Client: How does a binder grip a site made mostly of loops, where exposed hydrophobic side chains sit among aspartates, arginines and polar backbone? My target is a serine protease inhibitor of the potato inhibitor I family, and I have a 93-residue minibinder.

Target sequence: MNDNCQILRLRCEYCDCSGISCQSRFPGLKVEWPELKGVSAPEAKRKIENDNPHVTCVIIPEDVDVLAINCCNRVLLRVLVGNCPNGPVVNSPRIG

Starting binder: SKKEFVKKLLEKHIKKLKKLLKKSKSKKDREIYQKMIDTLQKNYNIMMKYPEYLEYTEEEIKEIFEHIARNLAKGMSKKARKKVEEMIKEIRQ

Folding the sequences together gives this model.
Amino acid sequence: MNDNCQILRLRCEYCDCSGISCQSRFPGLKVEWPELKGVSAPEAKRKIENDNPHVTCVIIPEDVDVLAINCCNRVLLRVLVGNCPNGPVVNSPRIG
Amino acid sequence: SKKEFVKKLLEKHIKKLKKLLKKSKSKKDREIYQKMIDTLQKNYNIMMKYPEYLEYTEEEIKEIFEHIARNLAKGMSKKARKKVEEMIKEIRQ
Repeated sequence: MNDNCQILRLRCEYCDCSGISCQSRFPGLKVEWPELKGVSAPEAKRKIENDNPHVTCVIIPEDVDVLAINCCNRVLLRVLVGNCPNGPVVNSPRIG
Repeated sequence: SKKEFVKKLLEKHIKKLKKLLKKSKSKKDREIYQKMIDTLQKNYNIMMKYPEYLEYTEEEIKEIFEHIARNLAKGMSKKARKKVEEMIKEIRQ
């Protein structure tokens, strides 16, 4: 786990939405970043957190299971295990 | 231990949800009760797989289980939603 990435503890702000379904909670702010798929995780994190100051990106290995809950203060950035934490993001980032 | 706390918490939820499922006459509500059971079990398995989740406080873990139940309950009848809230209160004390 410590080799490249670790599951960072984030105090989840539980919600019932993800991605575009969260838009009403964040009027005028972005809630999805599909254009950042393939961008390095640190660069994607900086852009996302600048675009929406209410969220924190969590960089995790692509094969790690996360709890089946939505967090309105979180954007998951999945990277390949061997490229964590600096590799390209392999998911389409969104709130949830 | 924290593992034993989480296991007992899961068992309390599963026991009550199975009882609610068995008594429900609504196909939709029964399907959602079953999904609650399945989702709680999946989250329990994830918590056991990654020790970082066991660093959560007992209160945080209770809140996770309650959120899962409440979120799924949004698709249920008003009567069933009330029964889920009663279950949550009973499990807390």

Consultant: It has to cover the greasy groups while giving the polar ones partners to replace water. Every structure and effect here comes from computed predictions, not measurement. In the starting model, the binder's second and third helices and the loop between them meet the target's V64 to A68 stretch, while its fourth helix reaches target R9, Y14 to D16, L67 and I69. Each design is compared with the incumbent, the best so far.

Client: Take N43W/M47F/K74N. Binder N43 hydrogen-bonds to the backbone of target A68, M47 rests on target L67, and K74 pairs with target D16. Before I order it, does it hurt binding?

Consultant: Yes, predicted binding suffers badly, and the binder has no reliable placement. Losing the backbone bond and salt bridge while adding bulk could explain that, but the edits cannot be judged separately.

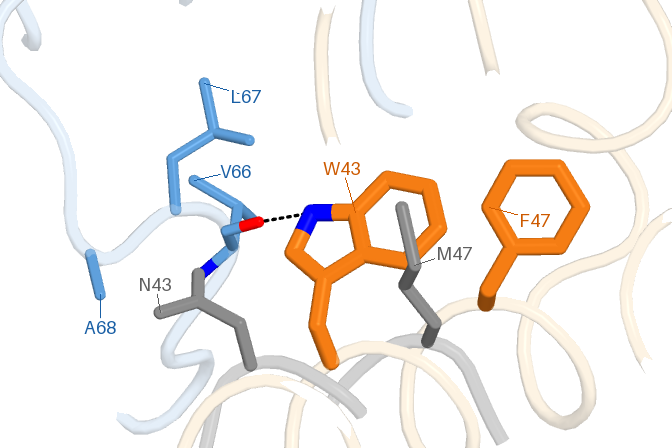
N43W and M47F, with old side chains gray and new ones orange, beside target V66, L67 and A68 in blue. Only one of the repeated predictions is pictured each time, with dashes for its possible hydrogen bonds; the description keeps to bonds found in a majority of the models.

Client: In M47F/Y50H/Y53D, the binder's methionine changes along with tyrosines that bond to the backbone of target D65 and L67, respectively. Does that impair binding?

Consultant: Yes, binding is predicted to be severely impaired. No convincing complex forms, so the new contacts are unknown. Plausibly the shorter replacements cannot supply both the packing and the reach of those tyrosines.

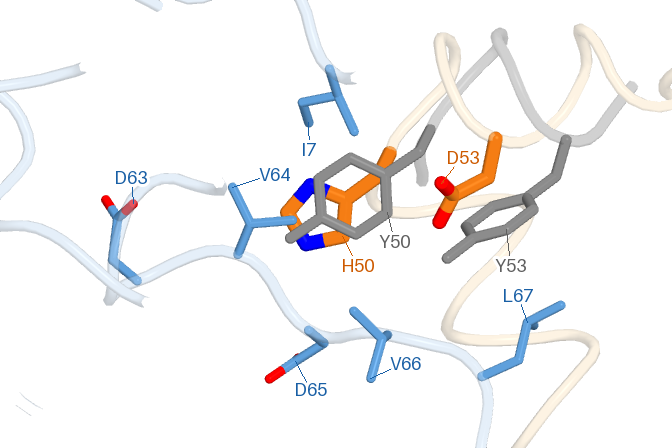
Y50H and Y53D near target I7 and D63 to L67.

Client: Binder S24 lies in a loop with no lasting target contact. Determine whether binding rises after S24T.

Consultant: No, it stays about flat in the prediction. Threonine makes no stable contact either, so its extra methyl probably has nothing to engage. The starting design remains the incumbent.

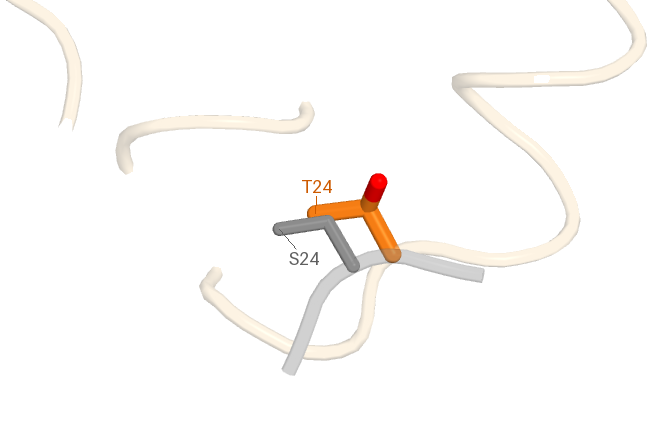
S24T, with no target residue near enough to draw.

Client: Binder N43 touches target L67 and A68, I64 touches target Y14 and L67, and I68 touches target I69. True or false: N43F/I64L/I68M would outperform the incumbent.

Consultant: False, it is expected to underperform. Binder F43 meets target L67 and I69, and L64 adds target I69, but M68 has no steady partner and M47 leaves target L67. Phenylalanine also cannot make the bond to target A68. The rearranged packing apparently fails to repay those losses.

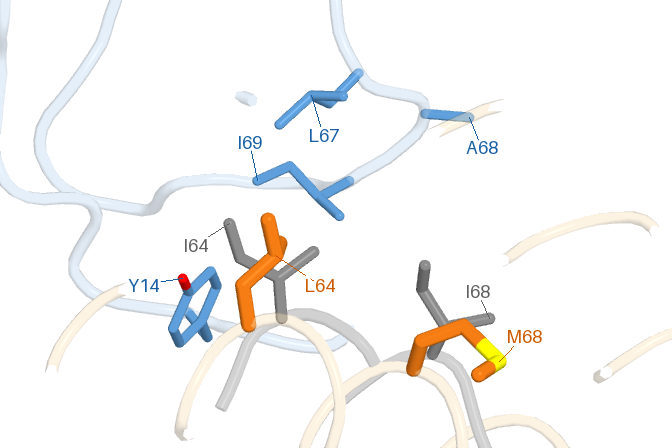
I64L and I68M among target Y14, L67, A68 and I69.

Client: Binder I46, on the second helix, lies against target D65, V66 and L67. Would ordering I46T cost me binding?

Consultant: No, it is essentially neutral in the model. Threonine keeps target D65 and L67 and gives up V66, which suggests that contact matters little. The edit is not carried forward.

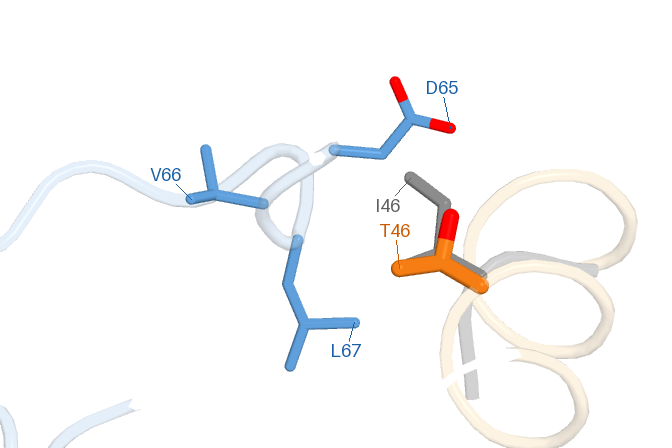
I46T beside target D65, V66 and L67.

Client: Y53R/I64N/I68V replaces the binder tyrosine on target L67 and the isoleucines covering target Y14, L67 and I69. Is binding impaired?

Consultant: Yes, heavily, according to the prediction, which yields no trustworthy arrangement. Putting charged and polar groups against a hydrophobic patch is a likely cause, though no single edit can be blamed.

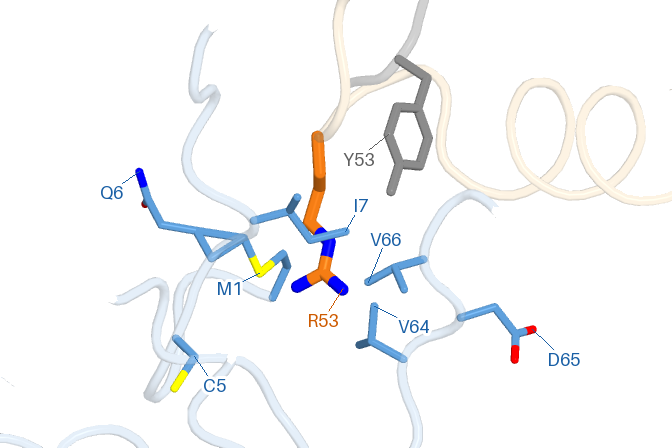
Y53R laid onto the earlier design's pose, near target I7, V64, D65 and V66.

Client: Binder Y50, Y53 and H67 bond to the backbone of target D65, L67 and C15, respectively. Does binding rise after Y50N/Y53I/H67N?

Consultant: No, computed binding falls steeply, and the docking becomes uncertain. Each edit removes a ring that both packs and hydrogen-bonds, so the design may loosen its hold on separate target loops at once.

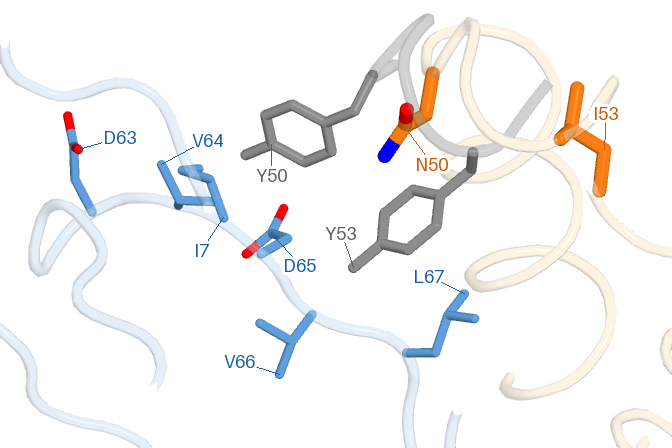
Y50N and Y53I facing target I7 and D63 to L67.

Client: Consider N43D/M47F/H67Y. Binder N43 bonds to target A68, M47 touches target L67, and H67 sits against target Y14, C15 and I69. True or false: this beats the incumbent.

Consultant: True, it is predicted to bind better and becomes the incumbent, with all three edits carried forward. Binder D43 keeps the A68 backbone bond, and F47 stays on L67. Binder Y67 packs against target Y14 and I69 and bonds to the backbone of both C15 and N70. Meanwhile, binder Y53 switches its backbone bond from target L67 to D65. The new tyrosine's longer reach may help, but the credit belongs to the set.

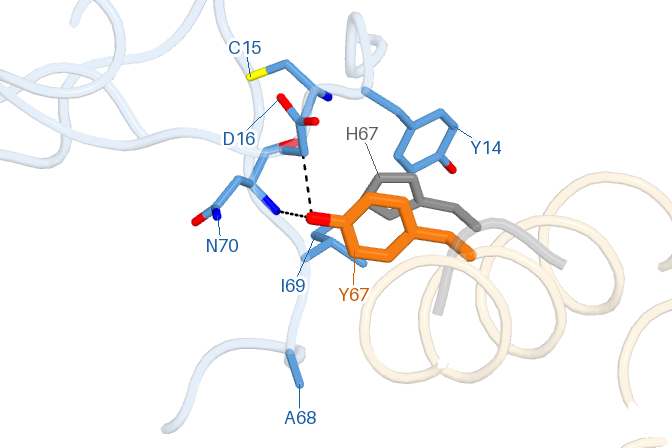
H67Y among target Y14, C15, I69 and N70.

Client: Besides that D65 bond, binder Y53 now touches target I7 and L67. Before Y53H goes on my order sheet, does it hurt?

Consultant: Yes, modelled binding suffers greatly. Histidine only grazes target D65 and L67, and binder contacts with target I7, A68 and N70 lapse elsewhere. This edit stands alone, so it shows that the position matters. The smaller ring probably cannot reach the backbone while staying packed.

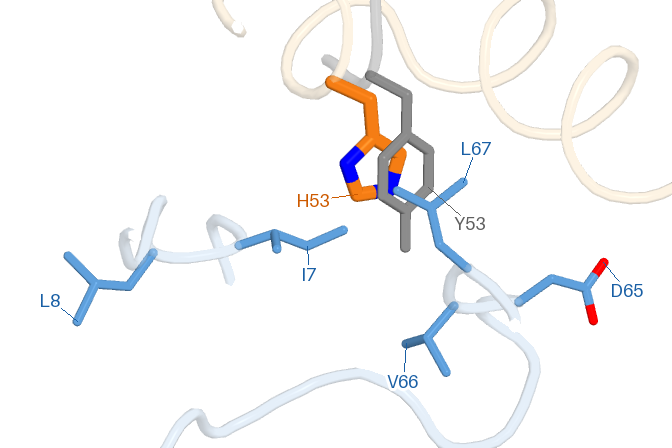
Y53H near target I7, L8 and D65 to L67.

Client: Binder I46 contacts target D65 and L67, Y53 bonds to target D65, and E63 just brushes target R11 and Y14. Does I46V/Y53I/E63N impair binding?

Consultant: Yes, the predicted loss is large, with no dependable bound structure. Removing the tyrosine's ring and hydroxyl is a reasonable suspect given Y53H, though the other edits may contribute.

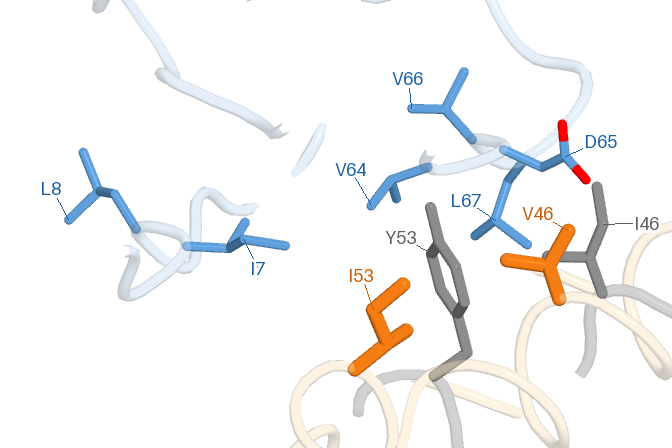
I46V and Y53I beside target I7, L8 and V64 to L67.

Client: Binder D43 bonds to target A68, K49 forms a salt bridge with target D65, and E52 touches target I7. Determine whether D43M/K49H/E52Y raises binding.

Consultant: No, expected binding drops sharply, and the model cannot settle on a placement. Methionine cannot preserve the backbone bond, and a mostly neutral histidine is a poor substitute in a salt bridge. Either could matter, but the effects of all three edits are entangled.

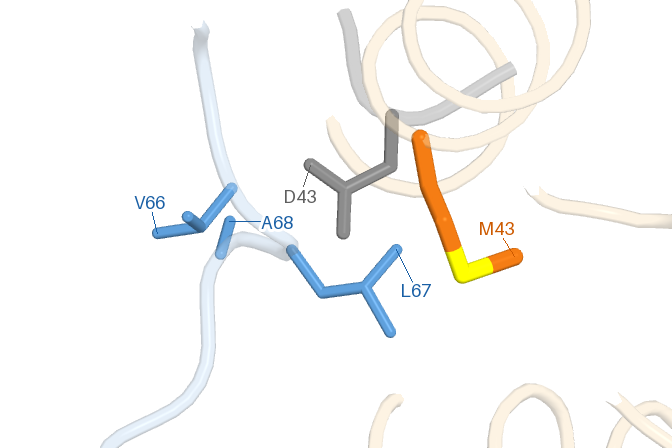
D43M next to target V66, L67 and A68.

Client: Then isolate D43M, replacing only the binder aspartate that lies on target L67 and bonds to A68. True or false: it outperforms the incumbent.

Consultant: False, it is predicted to bind worse. Methionine still packs against both target residues but lacks the hydrogen bond. Asparagine and aspartate each make that bond, so a short polar side chain seems to suit this spot better than packing alone.

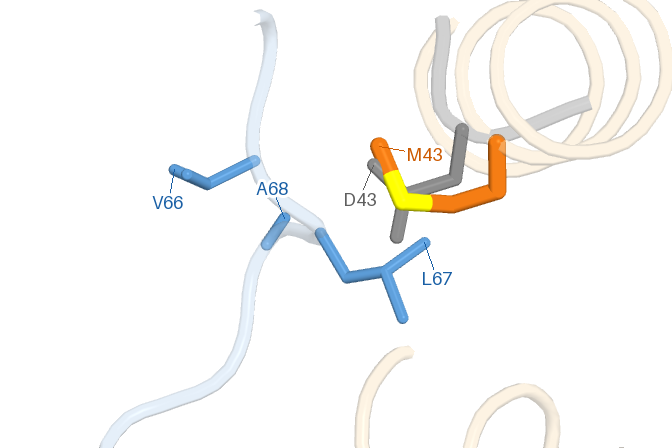
D43M as a single edit, with target V66, L67 and A68.

Client: Binder Y50 packs along target I7, V64 and D65 and bonds to D65, E52 touches target I7, and I64 covers target Y14 and I69. If I order Y50G/E52M/I64R, does binding suffer?

Consultant: Yes, severely in the prediction, and no credible complex remains. Glycine removes the tyrosine's whole side chain, while arginine brings charge to a hydrophobic contact. Both are plausible causes.

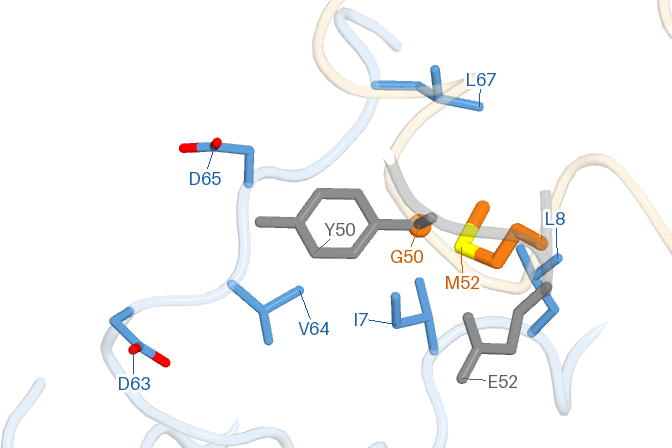
Y50G and E52M laid onto the earlier design's pose, near target I7, L8, V64 and D65.

Client: Binder F47 rests on target L67, the loop residue Y56 skims it, and I68 meets target A68. Does F47W/Y56K/I68L weaken binding?

Consultant: Yes, computed binding is much weaker. Binder W47 still meets L67, but K56 only brushes target L8 and L10, and L68 scarcely reaches target A68. Binder Y50 and Y53 each lose a hydrogen bond to target D65, with Y53 returning to the L67 backbone. That disturbance may outweigh a new salt bridge from binder E55 to target R9.

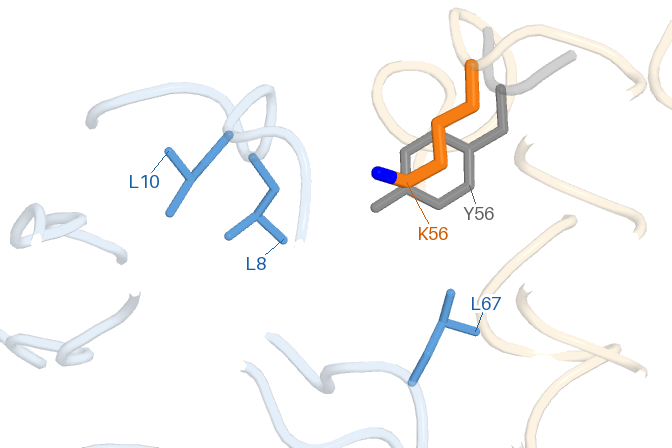
Y56K near target L8, L10 and L67.

Client: Binder E52, on the third helix, touches target I7. Does binding rise with E52Y alone?

Consultant: Yes, predicted binding rises, and this design becomes the incumbent. Tyrosine packs against target I7 and R9 and bonds to the L8 backbone. Binder Y50 gains a backbone bond to target D63, although Y50 and Y53 leave target I7 and binder Y67 loses its bond to target N70. The likely benefit is a firmer hold on the target's I7 to R9 loop, which the accompanying edits apparently mask in D43M/K49H/E52Y.

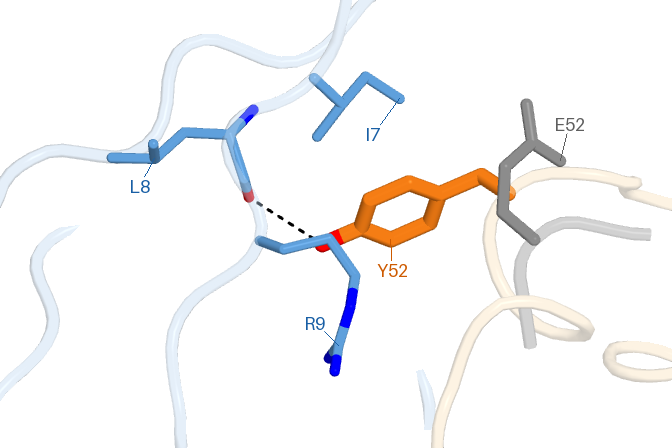
E52Y alongside target I7, L8 and R9.

Client: Binder D43 and Y53 bond to the backbone of target A68 and D65, and I64 sits on target Y14 and I69. True or false: D43M/Y53N/I64F would do better than the incumbent.

Consultant: False, it is expected to do far worse, with no well-defined binding mode. That agrees with the single edits at binder positions 43 and 53, and leaves the effect of the phenylalanine unresolved.

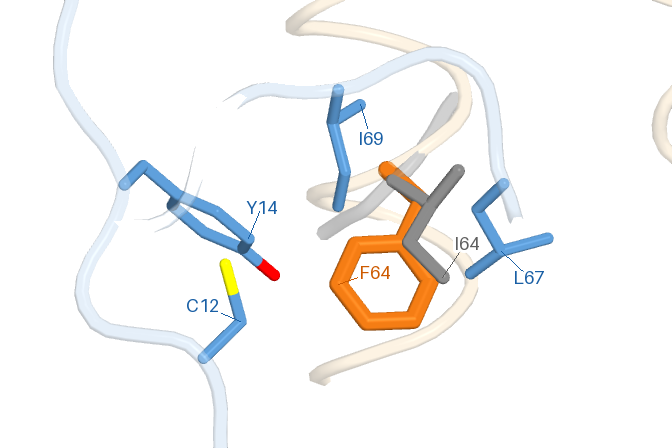
I64F among target C12, Y14, L67 and I69.

Client: Binder F47 touches target L67, while E60 and E63 now form salt bridges with target R9 and R11. Before I order F47I/E60A/E63Q, is it harmful?

Consultant: Yes, modelled binding deteriorates greatly, and the binder's position is unclear. Neutralizing both glutamates probably deprives the arginines of their partners, but losing the ring over target L67 could also matter.

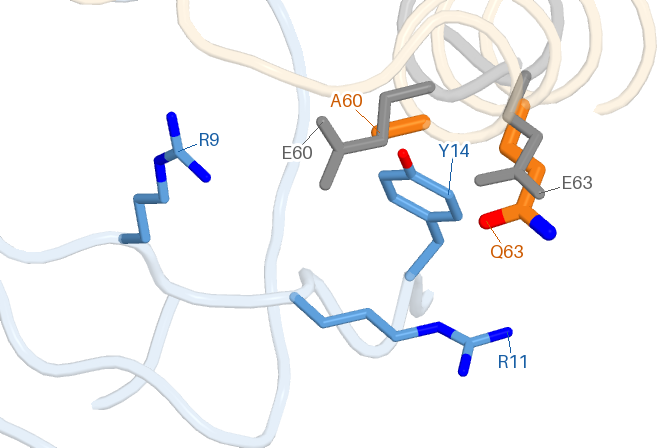
E60A and E63Q facing target R9, R11 and Y14.

Client: Binder D43 bonds to target A68, I46 lies on target D65 and L67, and Y67 covers target Y14 and I69 while bonding to C15. Does D43I/I46Y/Y67I impair binding?

Consultant: Yes, it is predicted to impair it badly, leaving no reliable contacts to inspect. Isoleucine side chains cannot make either backbone bond, and tyrosine may crowd binder position 46.

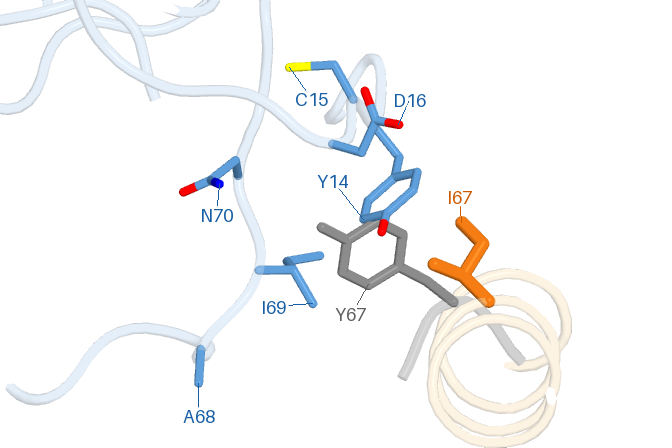
Y67I beside target Y14 to D16 and A68 to N70.

Client: Which design is best overall?

Consultant: The one carrying N43D/M47F/E52Y/H67Y. It is predicted to bind far better than the start, and its interface is modelled with confidence.

Its sequence: SKKEFVKKLLEKHIKKLKKLLKKSKSKKDREIYQKMIDTLQKDYNIFMKYPYYLEYTEEEIKEIFEYIARNLAKGMSKKARKKVEEMIKEIRQ

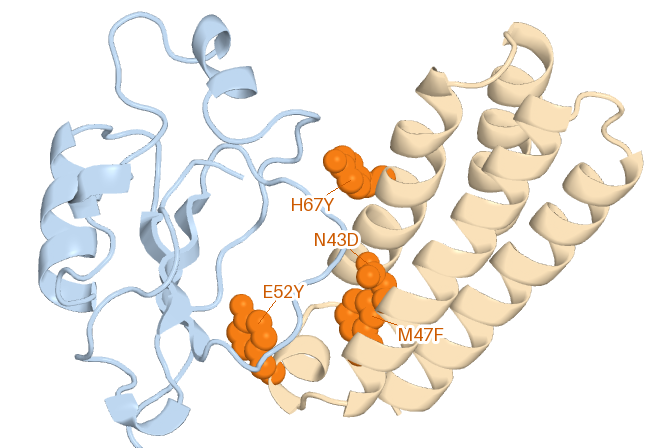
The whole final complex, with the target pale blue, the binder pale orange and the side chains changed from the start as orange spheres.

Client: So what does this target want from a binder?

Consultant: The predictions favor side chains that pack against its loops while hydrogen-bonding to their backbone. Binder tyrosines do this at position 50 with target D63 and D65, at 52 with target L8, at 53 with target D65, and at 67 with target C15. Binder position 43 wants a short polar group, such as aspartate, for target A68. Single edits support the choices at 43, 52 and 53; the others rest on contacts and combined edits.

Around these, the models favor hydrophobic cover from binder F47 over target L67 and binder I64 over target Y14 and I69, while position 46 tolerates threonine in the starting design. They also favor keeping complementary charges: binder K49 and K74 against target D65 and D16, and binder E60 and E63 against target R9 and R11. Avoid shortening the interface tyrosines, trading a backbone bond for hydrophobic bulk, putting polar or charged groups at binder position 64, or stripping several of these contacts at once.